The target is a site-specific integrase from Alphaproteobacteria, possibly a single domain of it.

Target sequence: MQLFDPSGARKYLTVSERTAFLKVAERAPRDVRTLAMTLAWSGCRLSEALALTADRVDLAGGVLVFESLKKRQGGIYRAVPVPPALLEALDLVHGVREAQARRDRGRSLRLWPVARMTGWRMVHRVMTEAGLSGPAASPKGLRHAFGVAAV

Starting minibinder sequence: QSDEEQNKSAFKTLVKSQKKFIKTEFPGDKKKRKKFLKEIKKAEKKFKKGKSEEAFEKLFKIRPDLRRAQ

Folding the sequences together gives this model.
């Protein structure tokens, strides 16, 4: 995995930059807060976060289940452990337990029903407020390409 | 880690979580626990047959069904 792009710029945030991002994210309004925290703690792609539905939030098990649709006949699933604070925020903002108790459609609705560019702008706002800039100040910059775990 | 290994790991994690959830939600109701455990077994059969998407979708429905049964 390459730490730098072809132009020589860093691809990913440092540990301290990620920490700064999280501090700002935790104070952001509702949907911005939960989306930014999800990307930071799970390391998922923005497209994977935007596809997340209430029924894929495992509150009791402490995991989020993401689907990567790289092939048309089926997806690749990942169960990613996340902190209780993120799960609590997801339930508070999105009504996960309530959605899971409803008949049908409520549990299958996306938590962030926005276009990718809108989701990108939500994350970028947090990056800017945290004083982060450059190519790594993007949703991709929050992914843990070399297995550096969030502490 | 291959796609198949990743799916198997994720599926195993979810099955473990669902079994734990069923036990905590119906501690005194063996009949309901047995019913939901049977649904998990159906999802496991789908997974063993290579129907991964169907197997995961089945697991995703179990928790909502549990919450409605309360």
């Amino acid at each position: 995995m390459q730490l730098f792009d072809p132009s020589g710029a860093r691809k990913y945030l440092t540990v301290s930059e990620r920490t700064a991002f999280l501090k700002v994210a935790e104070r952001a309004p509702r949907d911005v807060r939960t989306l930014a925290m999800t990307l930071a703690w799970s390391g998922c792609r923005l497209s994977e976060a935007l596809a997340l539905t209430a029924d894929r939030v495992d509150l009791a098990g402490g995991v989020l289940v993401f689907e990567s649709l790289k092939k048309r006949q089926g997806g690749i699933y990942r169960a990613v452990p996340v902190p209780p604070a993120l799960l609590e925020a997801l339930d508070l903002v999105h009504g996960v337990r309530e959605a899971q108790a409803r008949r049908d459609r409520g549990r299958s609705l996306r938590l962030w029903p926005v276009a990718r560019m809108t989701g990108w702008r939500m994350v970028h706002r947090v990056m800017t407020e945290a004083g982060l800039s450059g190519p790594a100040a993007s949703p991709k910059g929050l992914r843990h390409a070399f297995g550096v775990a969030a502490v | 880690q291959s796609d198949e290994e990743q799916n198997k790991s994720a599926f195993k994690t979810l099955v473990k979580s669902q079994k734990k959830f069923i036990k905590t939600e119906f501690p005194g109701d063996k009949k309901k626990r047995k019913k939901f455990l049977k649904e998990i077994k159906k999802a496991e059969k789908k997974f063993k047959k290579g129907k991964s998407e169907e197997a995961f979708e089945k697991l995703f429905k179990i928790r909502p069904d549990l919450r409605r049964a309360q």

Every structure described here was predicted, and every outcome was computed rather than measured.

The first step was p.Glu53Lys, in helix 3 of the binder, where the glutamate lay near a like charge, the target's Glu67. The design ranked about level with the starting sequence, which remained the baseline. Lys53 formed a salt bridge with Glu67 and rested against the target's Gly75, while the binder's Arg67 lost contact with target Ala101. Charge pairing apparently earned little here, perhaps because exposed charges are already well served by water.

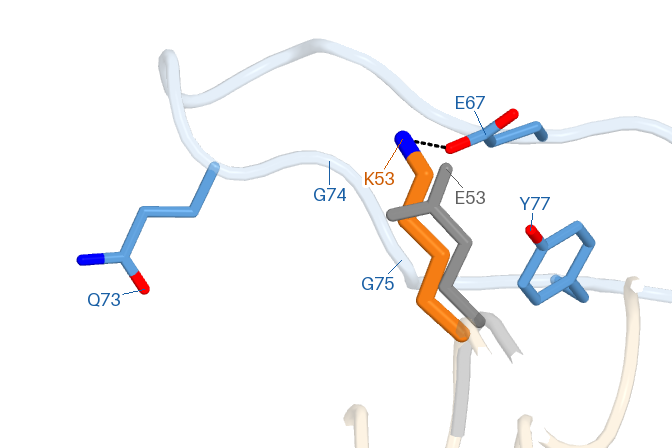
The p.Glu53Lys site, with the old side chain in gray, the new one in orange, and target residues including Glu67, Gly75 and Tyr77 in blue. Throughout, dashed lines are the polar contacts of just the one model drawn; some don't hold up in repeat predictions, and the text doesn't count them.

Step two combined p.Asn7Arg/p.Glu53Thr. Asn7, in helix 1, had leaned on the target's Ile76 and hydrogen-bonded to the backbone of its Tyr77; Glu53 had faced target Glu67. Predicted affinity was far lower, and the pair was dropped. The binder could no longer be placed reliably on the target. A long arginine may be unable to reproduce asparagine's short-range backbone bond, but the two mutations could not be judged separately.

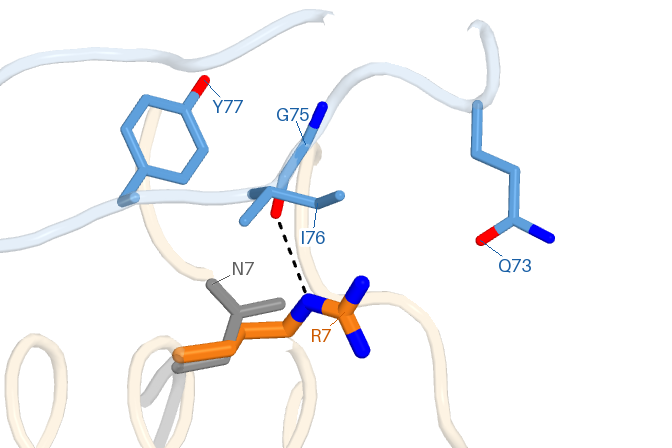
The p.Asn7Arg site beside target Gly75, Ile76 and Tyr77.

Next came p.Asp3Pro/p.Arg67Tyr. The binder's Asp3 had touched target Ile76, and its Arg67, although near target Arg97, had hydrogen-bonded to Gln100 and lain against Gln100 and Ala101. This design ranked lower than the baseline. Pro3 still met Ile76, but Tyr67 found no lasting partner and the binder shifted, breaking the salt bridge from its Arg63 to target Asp58. A rigid ring may be a poor substitute for arginine's flexible reach, though the proline could also have contributed.

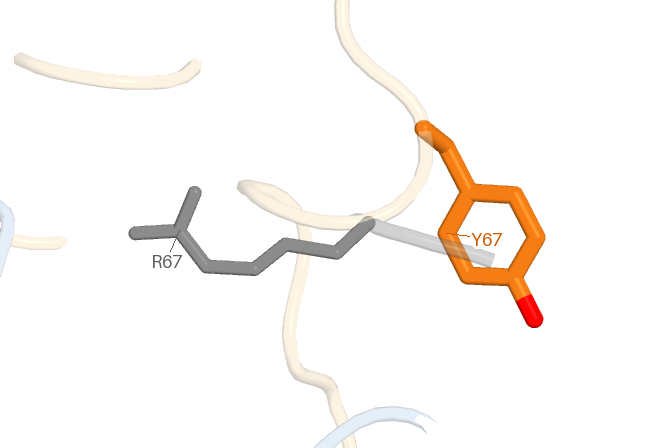
The p.Arg67Tyr site, with the old binder laid onto the new pose and no target residue near enough to draw.

Step four introduced p.Glu53Trp/p.Phe60Val, both in helix 3. Besides the glutamate near target Glu67, this replaced a phenylalanine nestled among the target's Asp55, Arg56, Val65 and Tyr77. The combination was computed to be highly unfavorable, and no dependable binding arrangement emerged. Valine probably could not fill the space of the ring, while tryptophan may have crowded its own site; either could account for the result.

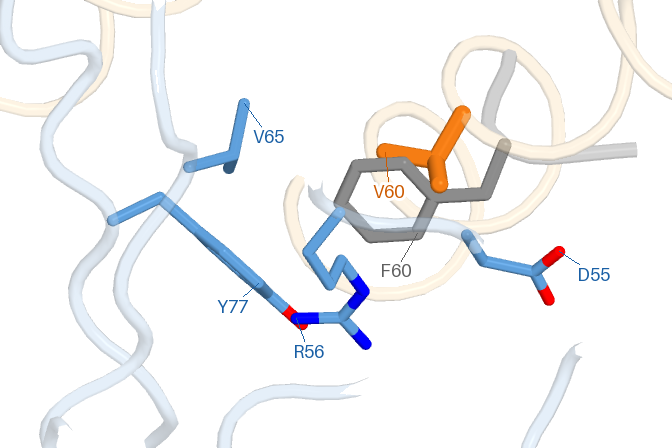
The p.Phe60Val site among target Asp55, Arg56, Val65 and Tyr77.

In helix 1, p.Leu14Met/p.Phe21Leu altered the binder's nonpolar contacts with target Val65 and Ala60, respectively. The pair was predicted to diminish binding and was not kept. Met14 still reached Val65, and the binder's Thr13 picked up target Val63, but Leu21 fell short of Ala60. Lost ring surface and methionine's greater flexibility were both possible costs.

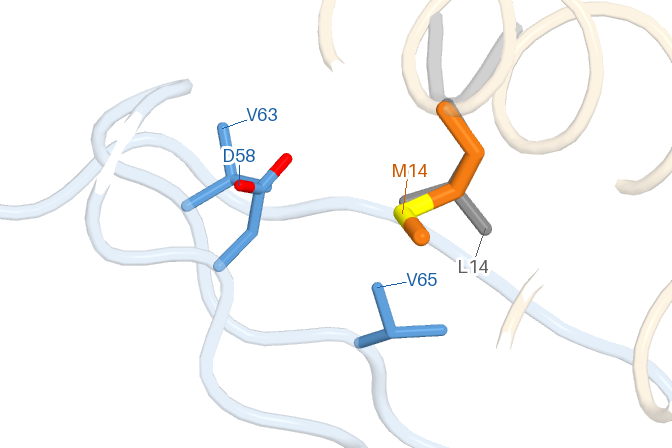
The p.Leu14Met site with target Asp58, Val63 and Val65.

The sixth step was p.Arg68Trp, near the end of helix 3. The arginine had stretched along the target's Ala101, Arg102 and Arg103, donating a hydrogen bond to the Arg102 backbone despite the nearby charge of Arg107. Predicted affinity was lower. Trp68 settled instead against target Arg97, Gln100 and Ala101, and the binder's Arg67 lost its hold on Gln100. The indole seemed to give up a backbone bond while intruding on its neighbor's site.

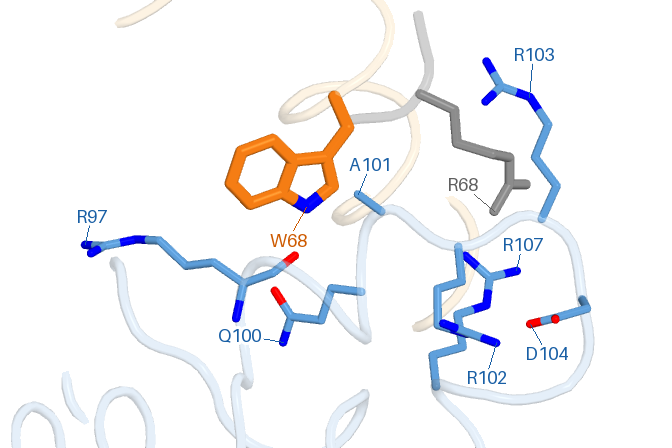
The p.Arg68Trp site with target Arg97, Gln100 to Asp104, and Arg107.

With p.Glu53Ser, the binder's glutamate near target Glu67 was again replaced. The mutation was computed to be favorable, and this design became the baseline. Ser53 only grazed the target's Gly75 and Tyr77, so added contact was an unlikely explanation. A small, neutral side chain may simply have fitted this edge more easily. Relief of repulsion alone seemed insufficient, since lysine had also removed it without benefit.

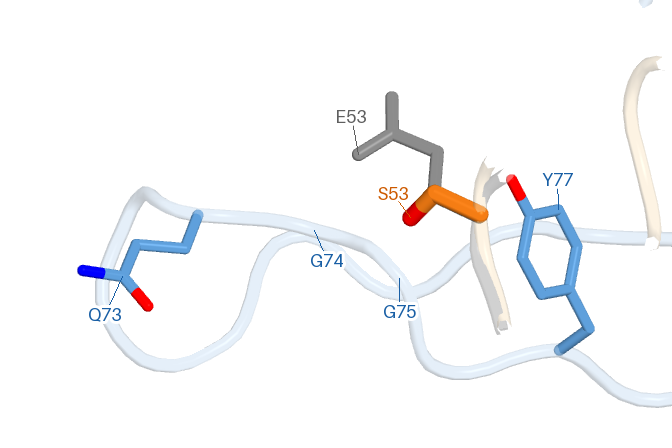
The p.Glu53Ser site beside target Gln73, Gly74, Gly75 and Tyr77.

On that background, step eight made p.Glu57Trp, replacing the helix 3 glutamate that formed a salt bridge with the target's Arg56. The design ranked far below the baseline. Trp57 made no persistent contact with the target. Exchanging a charge partner for a bulky ring with nowhere to settle probably explained the drop, although the lost bridge need not have been the whole cause.

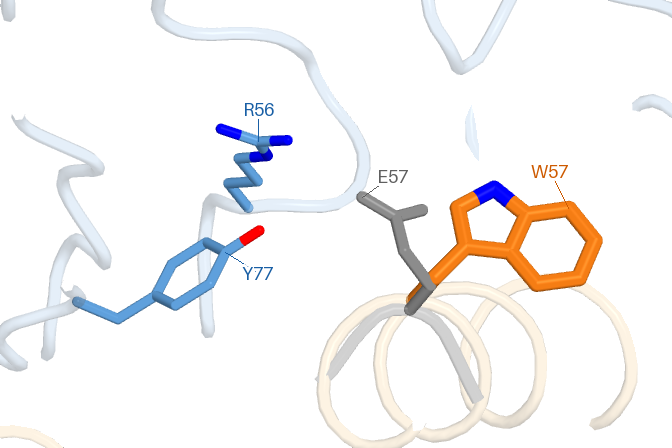
The p.Glu57Trp site with target Arg56 and Tyr77.

The adjacent mutation p.Lys58Leu concerned a binder residue that had no regular contact with the target. It was predicted to diminish binding sharply and was discarded. Leu58 also stayed clear of the target, yet further along helix 3, Arg63 lost its salt bridge to target Asp58, and Pro64 left target Gln100 and Arg107. Direct contacts did not explain this; the leucine may have altered how the helix sat.

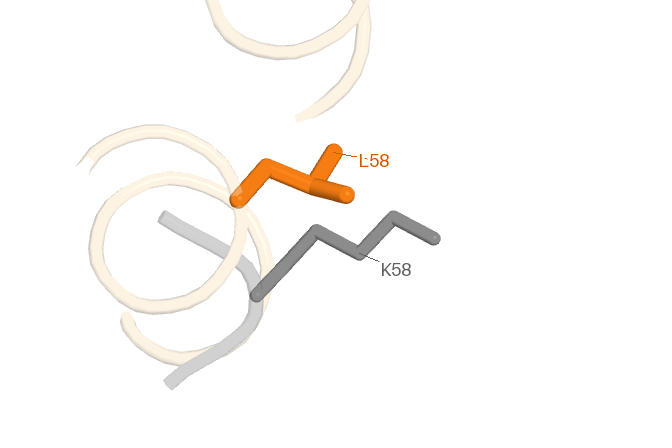
The p.Lys58Leu site, with no target residue near enough to draw.

Step ten paired p.Ser53Leu/p.Arg67Ile. The serine had brushed target Gly75 and Tyr77, while the arginine had lain along target Arg97, Gln100 and Ala101 and hydrogen-bonded to Gln100. Predicted affinity fell far below that of the baseline. Leu53 gained no firmer contact, and Ile67 still touched Gln100 and Ala101 but could offer no side-chain hydrogen bond. Both sites may have preferred polar groups, though their shares of the loss were unresolved.

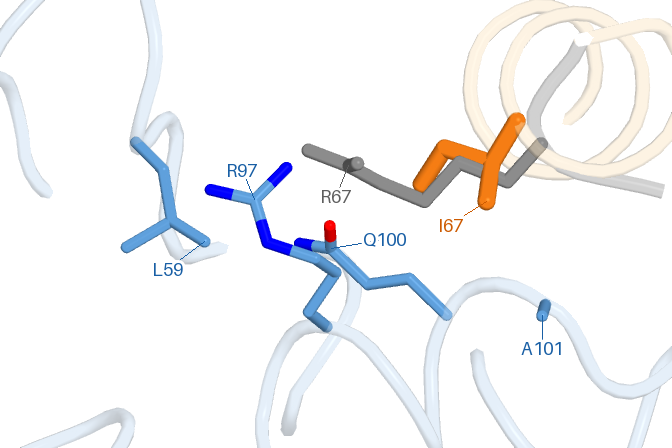
The p.Arg67Ile site with target Leu59, Arg97, Gln100 and Ala101.

Then came p.Lys12Glu/p.Phe56Ile. Lys12, in helix 1, had no stable target partner, whereas Phe56, in helix 3, rested on the target's Tyr77. The ranking was essentially unchanged, and the baseline stood. Glu12 remained out of contact and Ile56 still met Tyr77. The binder's Glu57 traded its salt bridge with target Arg56 for a hydrogen bond to Tyr77. Nonpolar bulk thus appeared adequate at position 56, at least alongside Glu12.

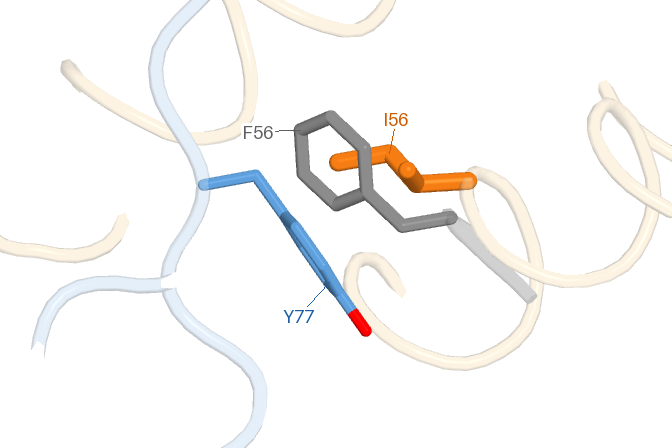
The p.Phe56Ile site against target Tyr77.

Step twelve, p.Lys12Glu/p.Pro64Ser, changed the same unpartnered lysine together with a helix 3 proline that pressed against the target's Gln100 and Arg107. This pair was predicted to boost binding greatly, and both mutations entered the baseline. Ser64 kept the Arg107 contact and hydrogen-bonded to the Gln100 backbone, while Glu12 still touched nothing consistently. The interface also readjusted: the binder's Ser53 bonded to target Tyr77, and its Ala10 and Leu14 reached target Ala79 and Asp58. Meanwhile, its Phe21 left target Ala60, and its Phe60 left Val65 and Tyr77. Serine plausibly helped by supplying a donor and freeing the helix from proline's constraint, but it was never tested without Glu12.

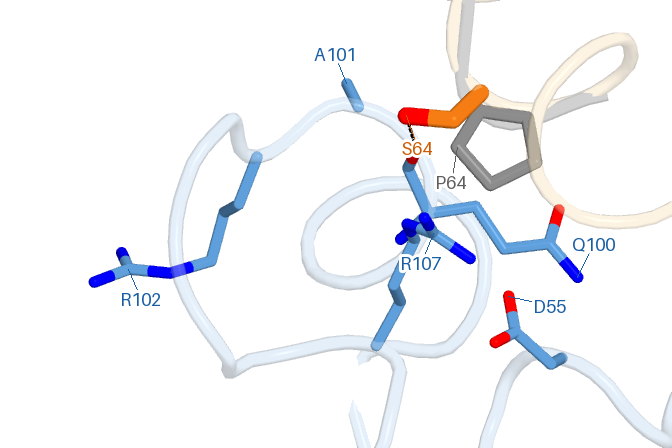
The p.Pro64Ser site with target Asp55, Gln100, Ala101, Arg102 and Arg107.

The following step was p.Arg63Lys. In the new baseline, this binder arginine hydrogen-bonded to the backbone of target Asp55 and lay against Gln100. The mutation was computed to be roughly neutral and was not adopted. Lys63 only skimmed the target's Asp58, Ala60 and Gln100, and the bond from binder Ser53 to target Tyr77 disappeared. Neither that bond nor the arginine's appeared essential.

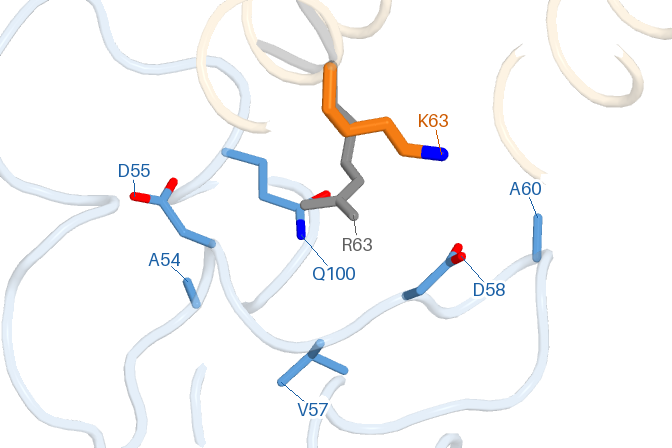
The p.Arg63Lys site with target Asp55, Asp58, Ala60 and Gln100.

Step fourteen applied p.Ser53Glu/p.Leu66Met to helix 3, where Ser53 bonded to target Tyr77 and Leu66 had no sustained target contact. Predicted affinity stayed about the same, as did the baseline. The restored glutamate merely grazed Tyr77, and Met66 remained off the interface. Serine's earlier advantage may have depended on the older arrangement, unless methionine offset its loss.

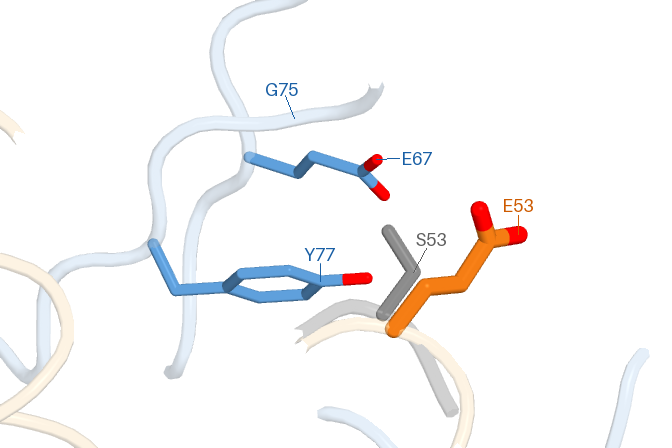
The p.Ser53Glu site near target Glu67, Gly75 and Tyr77.

In p.Asp3Trp/p.Arg63Lys, the binder's aspartate on target Ile76 was replaced along with the arginine touching target Asp55 and Gln100. The design ranked alongside the baseline without displacing it. Trp3 lay on Ile76, and Lys63 again made only glancing contacts. Because the lysine alone had been neutral, extra nonpolar surface at position 3 seemed to add little.

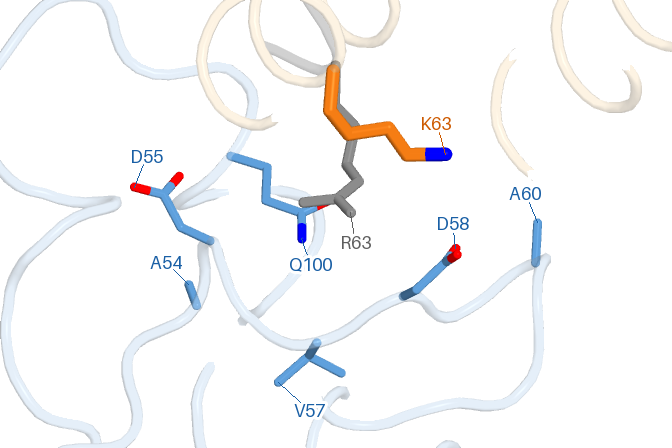
The p.Arg63Lys site in the double mutant, with target Asp55, Asp58, Ala60 and Gln100.

Step sixteen was p.Ser17Gly/p.Ser53Val. The binder's Ser17 had hydrogen-bonded to target Asp58 and the Gly61 backbone, and its Ser53 to target Tyr77. No appreciable change in binding was predicted, and the pair was not retained. Both new residues made only faint contact, and binder Glu57 lost its bridge to target Arg56, while binder Gln6 gained a bond to the Tyr77 backbone. The lost bonds were probably modest contributors, or were compensated.

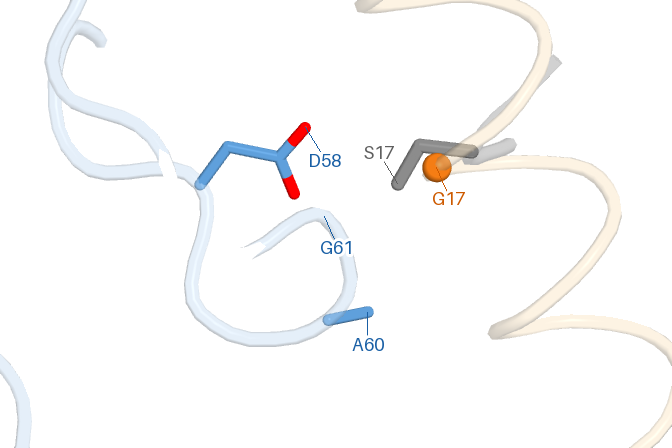
The p.Ser17Gly site with target Asp58, Ala60 and Gly61.

The best design overall came from step twelve. It carried p.Lys12Glu/p.Glu53Ser/p.Pro64Ser, had a confidently predicted interface, and ranked far higher than the start.

Final sequence: QSDEEQNKSAFETLVKSQKKFIKTEFPGDKKKRKKFLKEIKKAEKKFKKGKSSEAFEKLFKIRSDLRRAQ

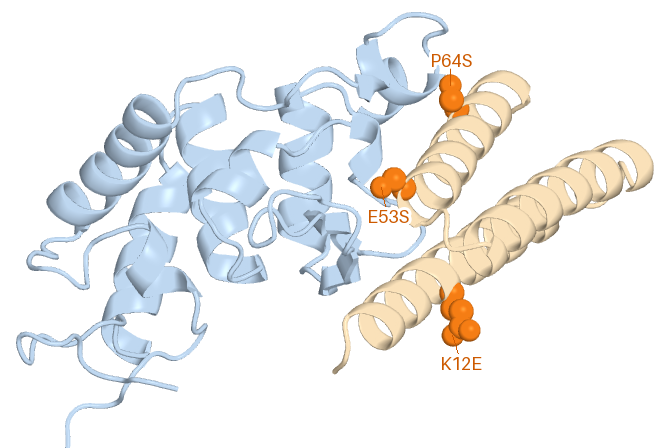
The final complex, with the target in pale blue, the binder in pale orange, and side chains that differ from the start as orange spheres.

Against this target, the predictions favored a binder that laid helix 1 across the region from Ile76 to Ala79 and over Val65, while helix 3 spanned Tyr77, Asp55, Arg56 and the stretch from Gln100 to Arg107. On the binder, they supported a short hydrogen-bonding side chain at Asn7, nonpolar packing at Leu14 and position 56, and a large ring at Phe60, although that evidence came from paired mutations. Helix 3 fared best with a small polar residue at 53, glutamate at 57, serine at 64 accompanied by Glu12, and arginines at 67 and 68, whose bonds to target Gln100 and the nearby backbone seemed to outweigh the surrounding positive charge. Binder positions 3, 17 and 63 tolerated some change, as did 53 once Glu12 and Ser64 were present. The predictions argued against tryptophan at 57 or 68, against leucine at 58 even though it lay off the interface, and, less cleanly, against tyrosine or isoleucine at 67 and smaller side chains at 21 or 60.